Side-chain swaps in an antibody Fv against a Rhodobacterales DUF4375 protein

The target was a DUF4375 domain-containing protein from Rhodobacterales, or possibly one domain of it. The site was a mostly helical surface bordered by loops.

Target sequence: MDYPAICREAFALVDDIGNGAFNNEFSERGTLATTVEVAMPVLAIFRQLNPDDPNSITDAQSRLFKIASAEQGVFSRYPALAAFALGESIVVQ

Starting Fv: VH: QVQLVQSGAEVKKPGSSVKVSCKASGYTSTNTVISWVRQAPGQGLEWIGGILIKHDTANYNAKFQGRVTITVDKSTTTAYMELSSLRSEDTAVYFCARLTLLRLIFVADVWGQGTTVTVSS VL: DIQMTQSPSSLSASVGDRVTITCKASQSISNYLAWYQQKPGKAPKFLIYAADTRASGVPDRFSGSGSGTDFTLTISSLQPEDFATYFCQQLYKLPYTFGQGTKLEIK

Computed backbone of the complex, before any changes:
């Protein structure tokens, strides 16, 4: 997995939520609730992530798996991010 | 070819616990979710939870949160589901199923044979 | 939880008939829907994923369609081995709920 691609998709997911791209899929919840439950946790994970530390990668993947399985319809649109959430290894450089 | 083989039938008393095993054979990847589904007699299917084998990370149906624990032994590729504080309405056939990504969608493509759990006095 | 409602709950049909089973989601699930076949005493068998794509080895008389909230499983020419209970499942968000099932019986 290309680490920059994973990061780009994480930020794209956050940006897309903020722009209302998933309003039909989140019709039971407003954009603010989705921001708090999905976008902010994803940002927090990536801000804490150290790609040179295997324990940091495992922690990020475990936390992302819980979010991604909870909202599969959202995450499946970001294939590099989704694969990372399932434990796919990253490639540095 | 992947097969899921479950442990045998269990008869339990109310208030006790049951632990069902699900061994994957012919399996070479840890990037898979083993899920658990139950079916009460004459009823439909109810999703209980699943575990990502690689990181030993489980997610649960909130209905069962607090009573169910799903674990995995990576060395044997065996998943376990333990349900505690058993009641008569927990009488069901319990299935494990592999969730795999096909075109980026999880699907339950391989199922275990089922384990009958009977809860009676 | 996303509720999945199947119709009909049961139906009787003859060999050679065209059969249609529907599944309705309580909110949009895009195409994150699978169909399963279950015979008495057996585990469910995977038939359709992504609403419309047959799993490997599934006969082409089985077809799926739909997106959003309304989904259909069609068996174009019913065979004796098709008498079973059919379930839909949403895989959009947790918990990955199933429809209540549709029992297909021989007339």

All structures and binding effects here were computed, not measured. Numbering runs sequentially along each chain and follows no antibody scheme. Binder residues are tagged VH or VL, and untagged residues belong to the target. Each mutant was built on, and compared with, the current lead, which at first was the starting Fv.

1. VH p.Thr57Pro/p.Ala58Val/p.Asn59Gly was predicted to lose much of its affinity. In CDR-H2, VH Thr57 had hydrogen-bonded to Ser62 and rested against Phe65 and Lys66, VH Ala58 had grazed Lys66, and VH Asn59 had bonded to Ser69 and the Lys66 backbone. The mutant gave no reliable pose. Removing polar side chains along this helix probably hurt, though proline and glycine could also have reshaped the loop.

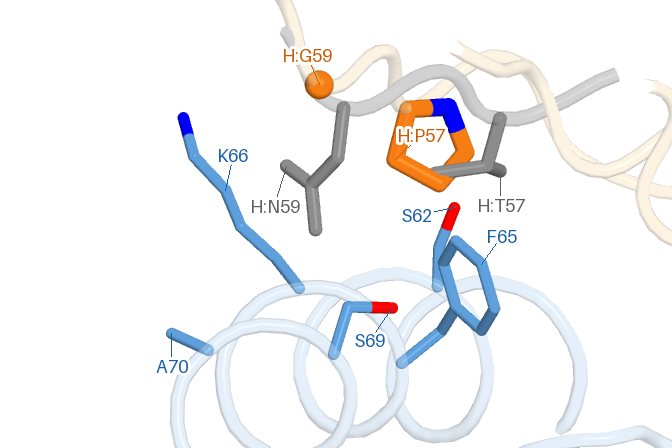
VH p.Thr57Pro/p.Asn59Gly near Ser62, Phe65, Lys66 and Ser69, with old side chains gray, new ones orange and target residues blue. Here and below, any dashes link polar atoms that lie close in one sampled model; the discussion ignores those that don't recur across predictions.

2. VH p.His55Gln/VL p.Lys93His fell far below the current lead in predicted binding. VH His55 had touched Thr58 and hydrogen-bonded to Gln61, while VL Lys93 had lain against Glu71. The new complex could not be placed with confidence. Losing either the VH ring or the positive charge beside Glu71 might have been responsible.

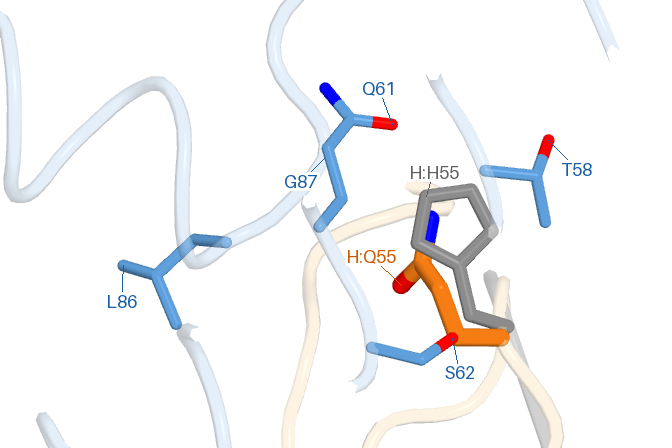
VH p.His55Gln, overlaid on the earlier design's pose, near Thr58, Gln61 and Ser62.

3. VH p.Leu52Phe was expected to bind less tightly than the current lead. The leucine had sat on the hydrophobic pair Phe65 and Leu86. Phenylalanine is also hydrophobic, so its larger, rigid shape was the likelier problem, although there was no dependable pose to confirm crowding.

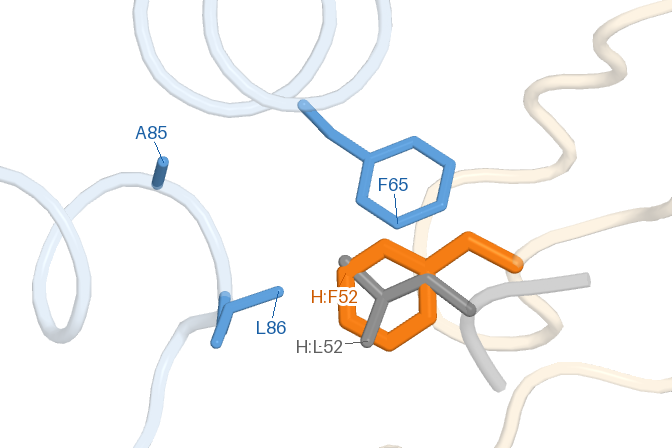
VH p.Leu52Phe beside Phe65, Ala85 and Leu86.

4. VH p.Asn59Trp: a much worse binder in the prediction. The small amide had hydrogen-bonded to Ser69 and the Lys66 backbone. The mutant's geometry was uncertain, but a bulky indole probably could neither reproduce those bonds nor fit so close to the helix.

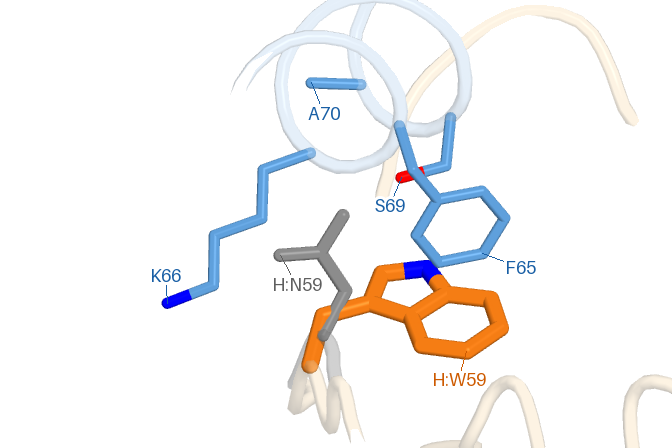
VH p.Asn59Trp beside Phe65, Lys66 and Ser69.

5. VH p.Phe106Ile was predicted to lose affinity. This CDR-H3 phenylalanine had covered Gln72 and Leu86, with its backbone hydrogen-bonded to Gln72. No trustworthy pose emerged for isoleucine, which is shorter, branches next to the backbone and may have struggled to reach both residues.

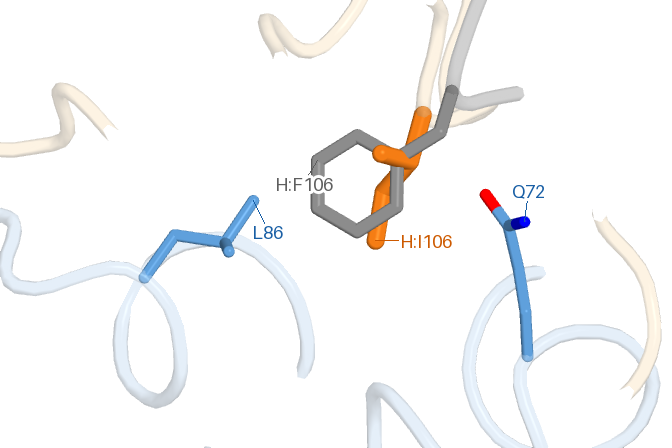
VH p.Phe106Ile with Gln72 and Leu86.

6. VH p.Lys54Tyr underperformed the current lead in computed binding. The lysine had leaned on Gly87, in a target loop, and hydrogen-bonded to its backbone. A flexible amine suits an exposed carbonyl, and a stiff phenol may have missed it, though the new contacts were unresolved.

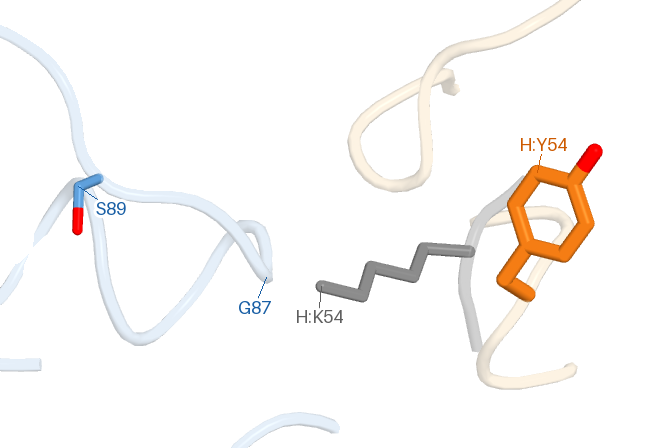
VH p.Lys54Tyr near Gly87 and Ser89.

7. VH p.Leu52Tyr/VH p.Lys54Thr/VL p.Tyr92Gln was expected to bind more weakly. The VH swaps altered the residues facing Phe65, Leu86 and Gly87. VL Tyr92 had hydrogen-bonded to Glu25 and paired its backbone with those of Gln72 and Gly73. With several patches changed and no credible pose, the loss could not be pinned on one swap.

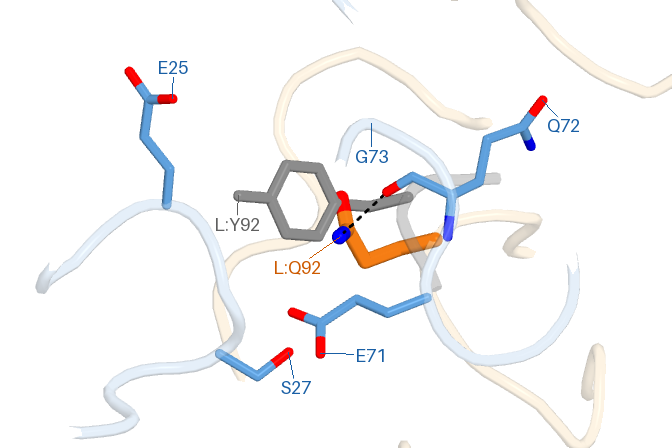
VL p.Tyr92Gln near Glu25, Gln72 and Gly73.

8. VL p.Tyr92Asn/p.Leu94Phe: a far poorer predicted binder. In CDR-L3, VL Tyr92 had lain against Glu25 and Gly73, and VL Leu94 against Ser69 and Ala70. Both had made backbone-to-backbone hydrogen bonds with the target. Shrinking one side chain while enlarging the other may have upset that pairing, but the model gave no clear arrangement.

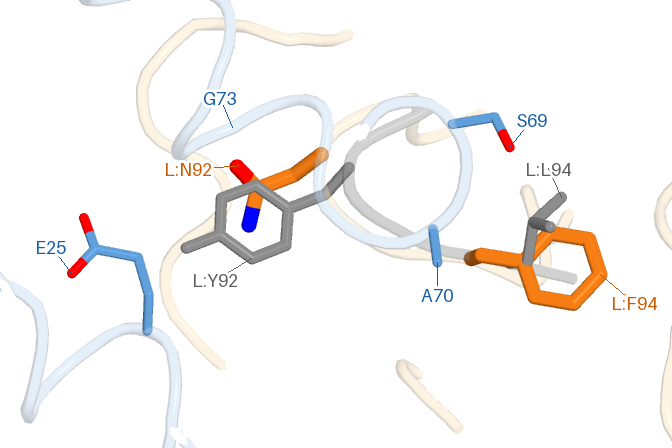
VL p.Tyr92Asn/p.Leu94Phe with Glu25, Ser69, Ala70 and Gly73.

9. VH p.Lys54Asn was predicted to lose affinity sharply. Asparagine can donate a hydrogen bond, but it was probably too short to replace lysine at the Gly87 backbone. The pose was unreliable, yet together with the tyrosine result this suggested that lysine's flexible reach, its charge or both mattered.

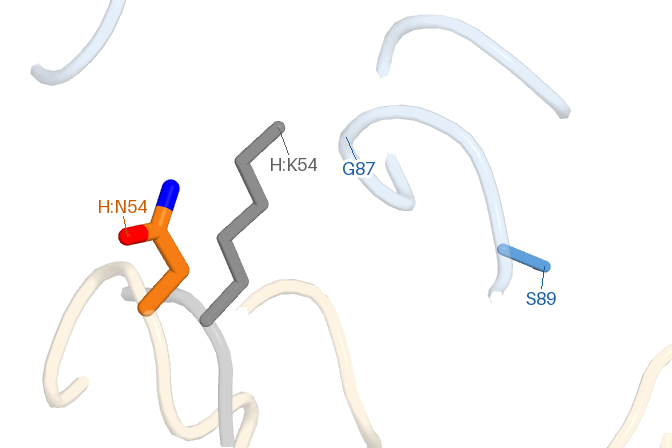
VH p.Lys54Asn near Gly87 and Ser89.

10. VH p.Phe106Ile/VL p.Leu94Glu trailed the current lead by a wide margin in modelled binding. The isoleucine swap, facing Gln72 and Leu86, had already been unfavorable alone. Glutamate may have added the cost of burying a charge where VL Leu94 had met Ser69 and Ala70, though no firm pose showed this.

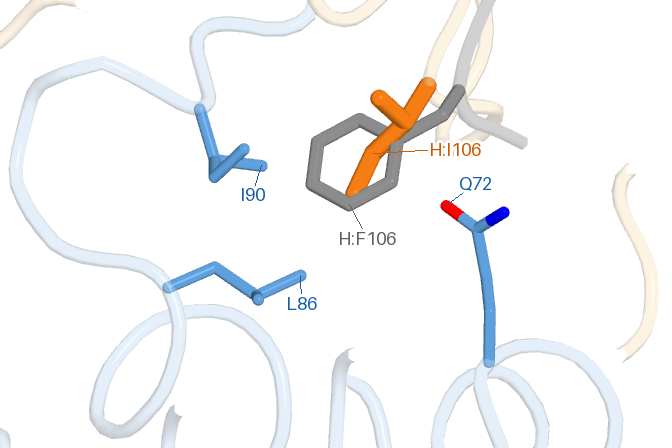
VH p.Phe106Ile beside Gln72, Leu86 and Ile90.

11. VH p.Leu104Gly was expected to bind more tightly, and it became the current lead. The leucine had touched Pro79, whereas glycine only brushed Gln72 and Ser76. The contacts did not explain the gain. Less bulk or more backbone freedom may have let CDR-H3 settle more comfortably.

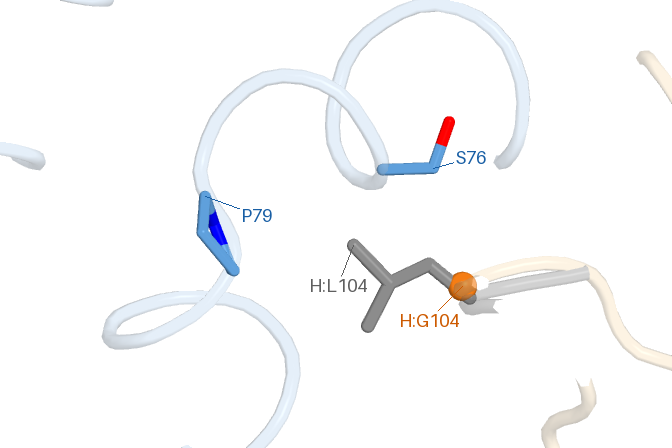
VH p.Leu104Gly near Ser76 and Pro79.

12. VL p.Leu94Ala: no real change in predicted binding, so the swap was not kept. Alanine held on to Ala70, backbone hydrogen bond included, but let go of Ser69. VL Tyr96 gained packing against both and a bond to the Gln72 backbone. Meanwhile VH Asn59 lost its bond to Lys66, VH Leu101 its contact with Leu86, and VL Leu91 its bond to Gln72. The gains and losses apparently balanced.

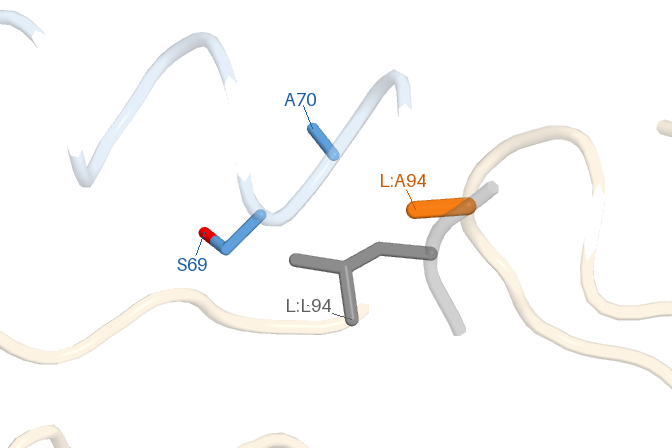
VL p.Leu94Ala beside Ser69 and Ala70.

13. VH p.Leu101Phe/VL p.Tyr92Val/VL p.Leu94Phe was predicted to suffer a large drop in affinity. VH Leu101 had contacted Leu86, and the VL residues had paired with the backbone at Ala70, Gln72 and Gly73. No convincing pose was found. As in mutant 8, disturbing CDR-L3 was a plausible cause, but the extra VH bulk could also have contributed.

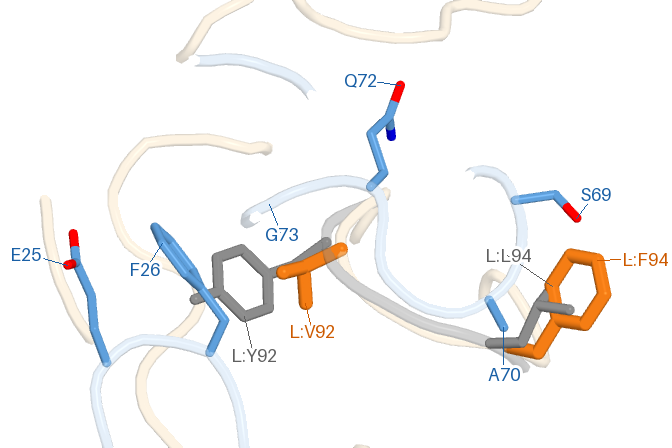
VL p.Tyr92Val/p.Leu94Phe near Glu25, Ala70, Gln72 and Gly73.

14. VH p.Thr57Tyr/p.Gly104Tyr greatly underperformed the current lead in the prediction. VH Thr57 had fitted against Ser62, Phe65 and Lys66, and VH Gly104 had skimmed Gln72 and Ser76. Either spot may have lacked room for a phenol ring, but the placement was too uncertain to tell.

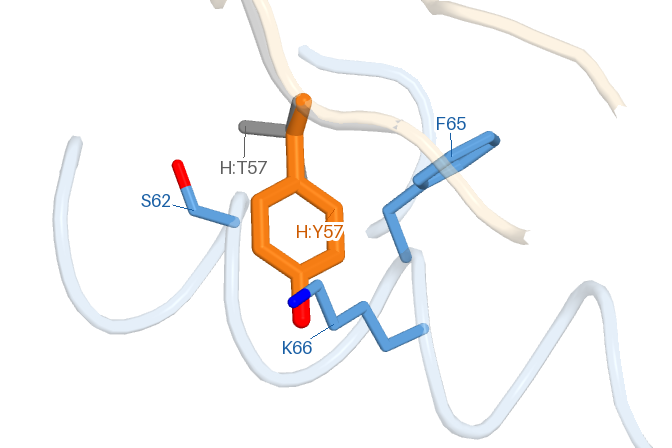
VH p.Thr57Tyr, overlaid on the earlier design's pose, with Ser62, Phe65 and Lys66.

15. VH p.Asn59Phe/VL p.Leu91Gln was expected to bind less tightly. VH Phe59 lay against Phe65 and Ser69 but gave up the hydrogen bonds to Ser69 and Lys66, and VH Thr57 lost its packing with Ser62. VL Gln91 kept the backbone bond to Gln72. Trading polar bonds for ring contact looked the likelier cause, consistent with mutant 4, although the swaps were not separated.

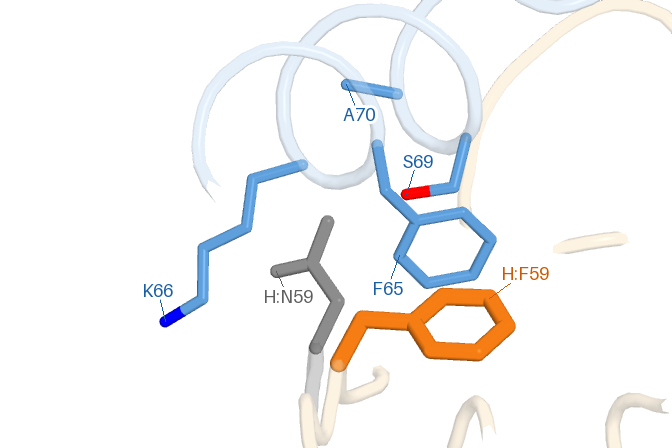
VH p.Asn59Phe beside Phe65, Lys66 and Ser69.

16. VH p.Thr57Ser/VH p.Phe106Met/VL p.Tyr32Asn: a better predicted binder, and all three swaps joined the current lead. VH Ser57 bonded to the Ser62 backbone and still touched Phe65, though no longer Lys66. VH Met106 kept the packing with Gln72 and Leu86 but lost the backbone bond to Gln72, as did VL Leu91. VL Asn32 only grazed Gln72, Gly73 and Ser76, which the tyrosine had covered. Elsewhere, VH Val33 reached Leu86, and VH Leu101 reached Ala82 and Ala83. Slimmer side chains may together have let the hydrophobic surfaces sit closer.

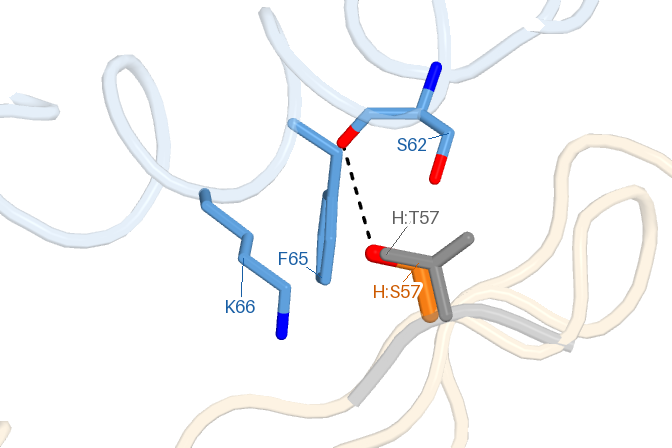
VH p.Thr57Ser with Ser62, Phe65 and Lys66.

17. VL p.Lys93Arg/p.Leu94Ala was predicted to gain affinity and became the current lead. VL Arg93 kept the Glu71 contact and added one with Arg29, despite their like charges, while VL Ala94 kept Ala70 and dropped Ser69. VL Gln27 now met Ser27, VL Asn32 bonded to Ser76, and VL Tyr96 bonded to the Ala70 backbone. In exchange, VH Asn31 left Gly87, VH Val33 left Leu86, and VH Asn59 lost its Lys66 bond. The alanine alone had been neutral on an earlier lead, which hinted at a role for the arginine without isolating it.

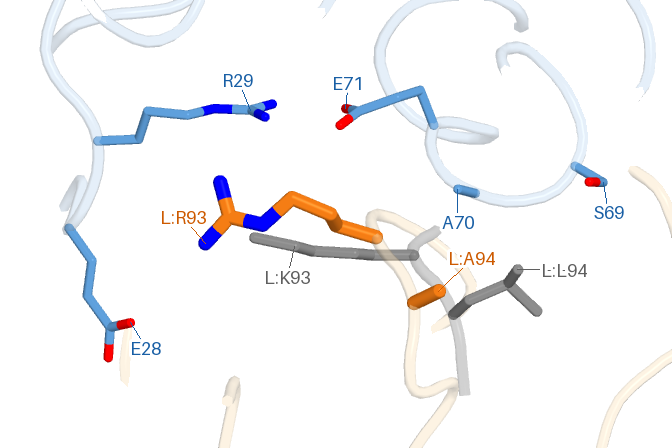
VL p.Lys93Arg/p.Leu94Ala near Arg29, Ser69, Ala70 and Glu71.

18. VH p.His55Phe performed about like the current lead in computed binding and was not kept. Phenylalanine preserved the packing against Thr58, Gln61 and Ser62 and added Gly87. The hydrogen bond to Gln61 disappeared, as did the one from VH Ser57 to Ser62. Extra ring contact may have offset the lost bonds.

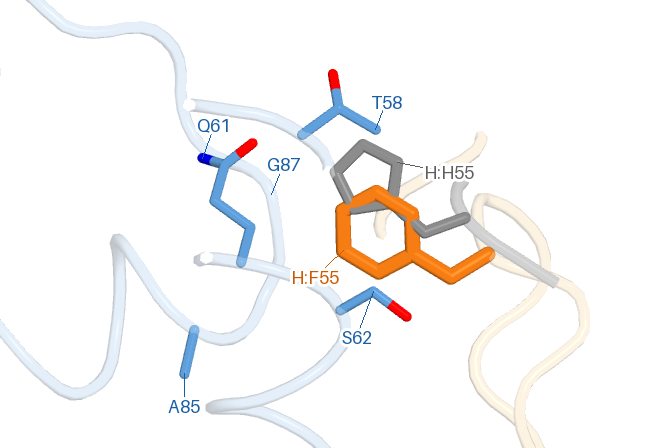
VH p.His55Phe with Thr58, Gln61, Ser62 and Gly87.

The best design overall was mutant 17, which had a confidently modelled interface and was predicted to bind far better than the starting Fv. It carried VH p.Thr57Ser/p.Leu104Gly/p.Phe106Met and VL p.Tyr32Asn/p.Lys93Arg/p.Leu94Ala.

Final Fv: VH: QVQLVQSGAEVKKPGSSVKVSCKASGYTSTNTVISWVRQAPGQGLEWIGGILIKHDSANYNAKFQGRVTITVDKSTTTAYMELSSLRSEDTAVYFCARLTLLRGIMVADVWGQGTTVTVSS VL: DIQMTQSPSSLSASVGDRVTITCKASQSISNNLAWYQQKPGKAPKFLIYAADTRASGVPDRFSGSGSGTDFTLTISSLQPEDFATYFCQQLYRAPYTFGQGTKLEIK

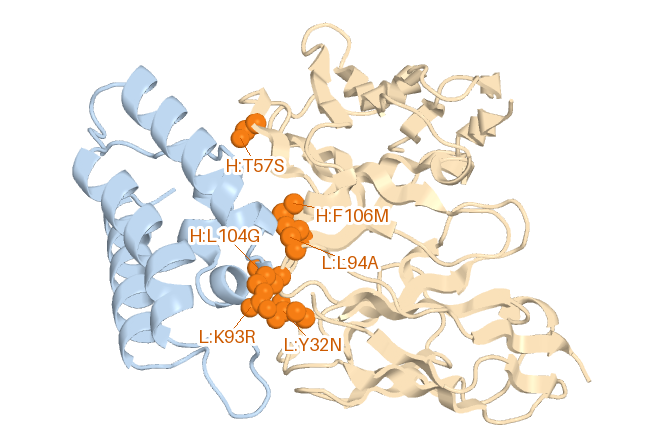
The whole final complex, with the target pale blue, the binder pale orange and side chains that differ from the start as orange spheres.

For this target, the predictions favored moderately sized hydrophobic side chains over Phe65, Ala82, Ala83 and Leu86, supplied by VH Val33, VH Leu52, VH Leu101 and VH Met106. Around that patch they favored hydrogen-bonding residues of matching length: VH Lys54 for the Gly87 backbone, VH Ser57 for Ser62 and VH Asn59 for Ser69. VH position 55 accepted histidine or phenylalanine, and VH position 104 did better with glycine than with leucine.

On the VL side, the favored design held the backbone from Ser69 to Gly73 through VL Tyr92, VL Ala94 and VL Tyr96, with a long basic side chain at VL position 93 beside Glu71. Leucine and alanine served about equally at VL position 94.

The single swaps argued against phenylalanine at VH position 52, tyrosine or asparagine at VH position 54, tryptophan at VH position 59 and isoleucine at VH position 106. Replacing VL Tyr92, putting proline or tyrosine at VH position 57, and putting phenylalanine or glutamate at VL position 94 also looked unfavorable, but only in combined mutants, so those cautions are less certain.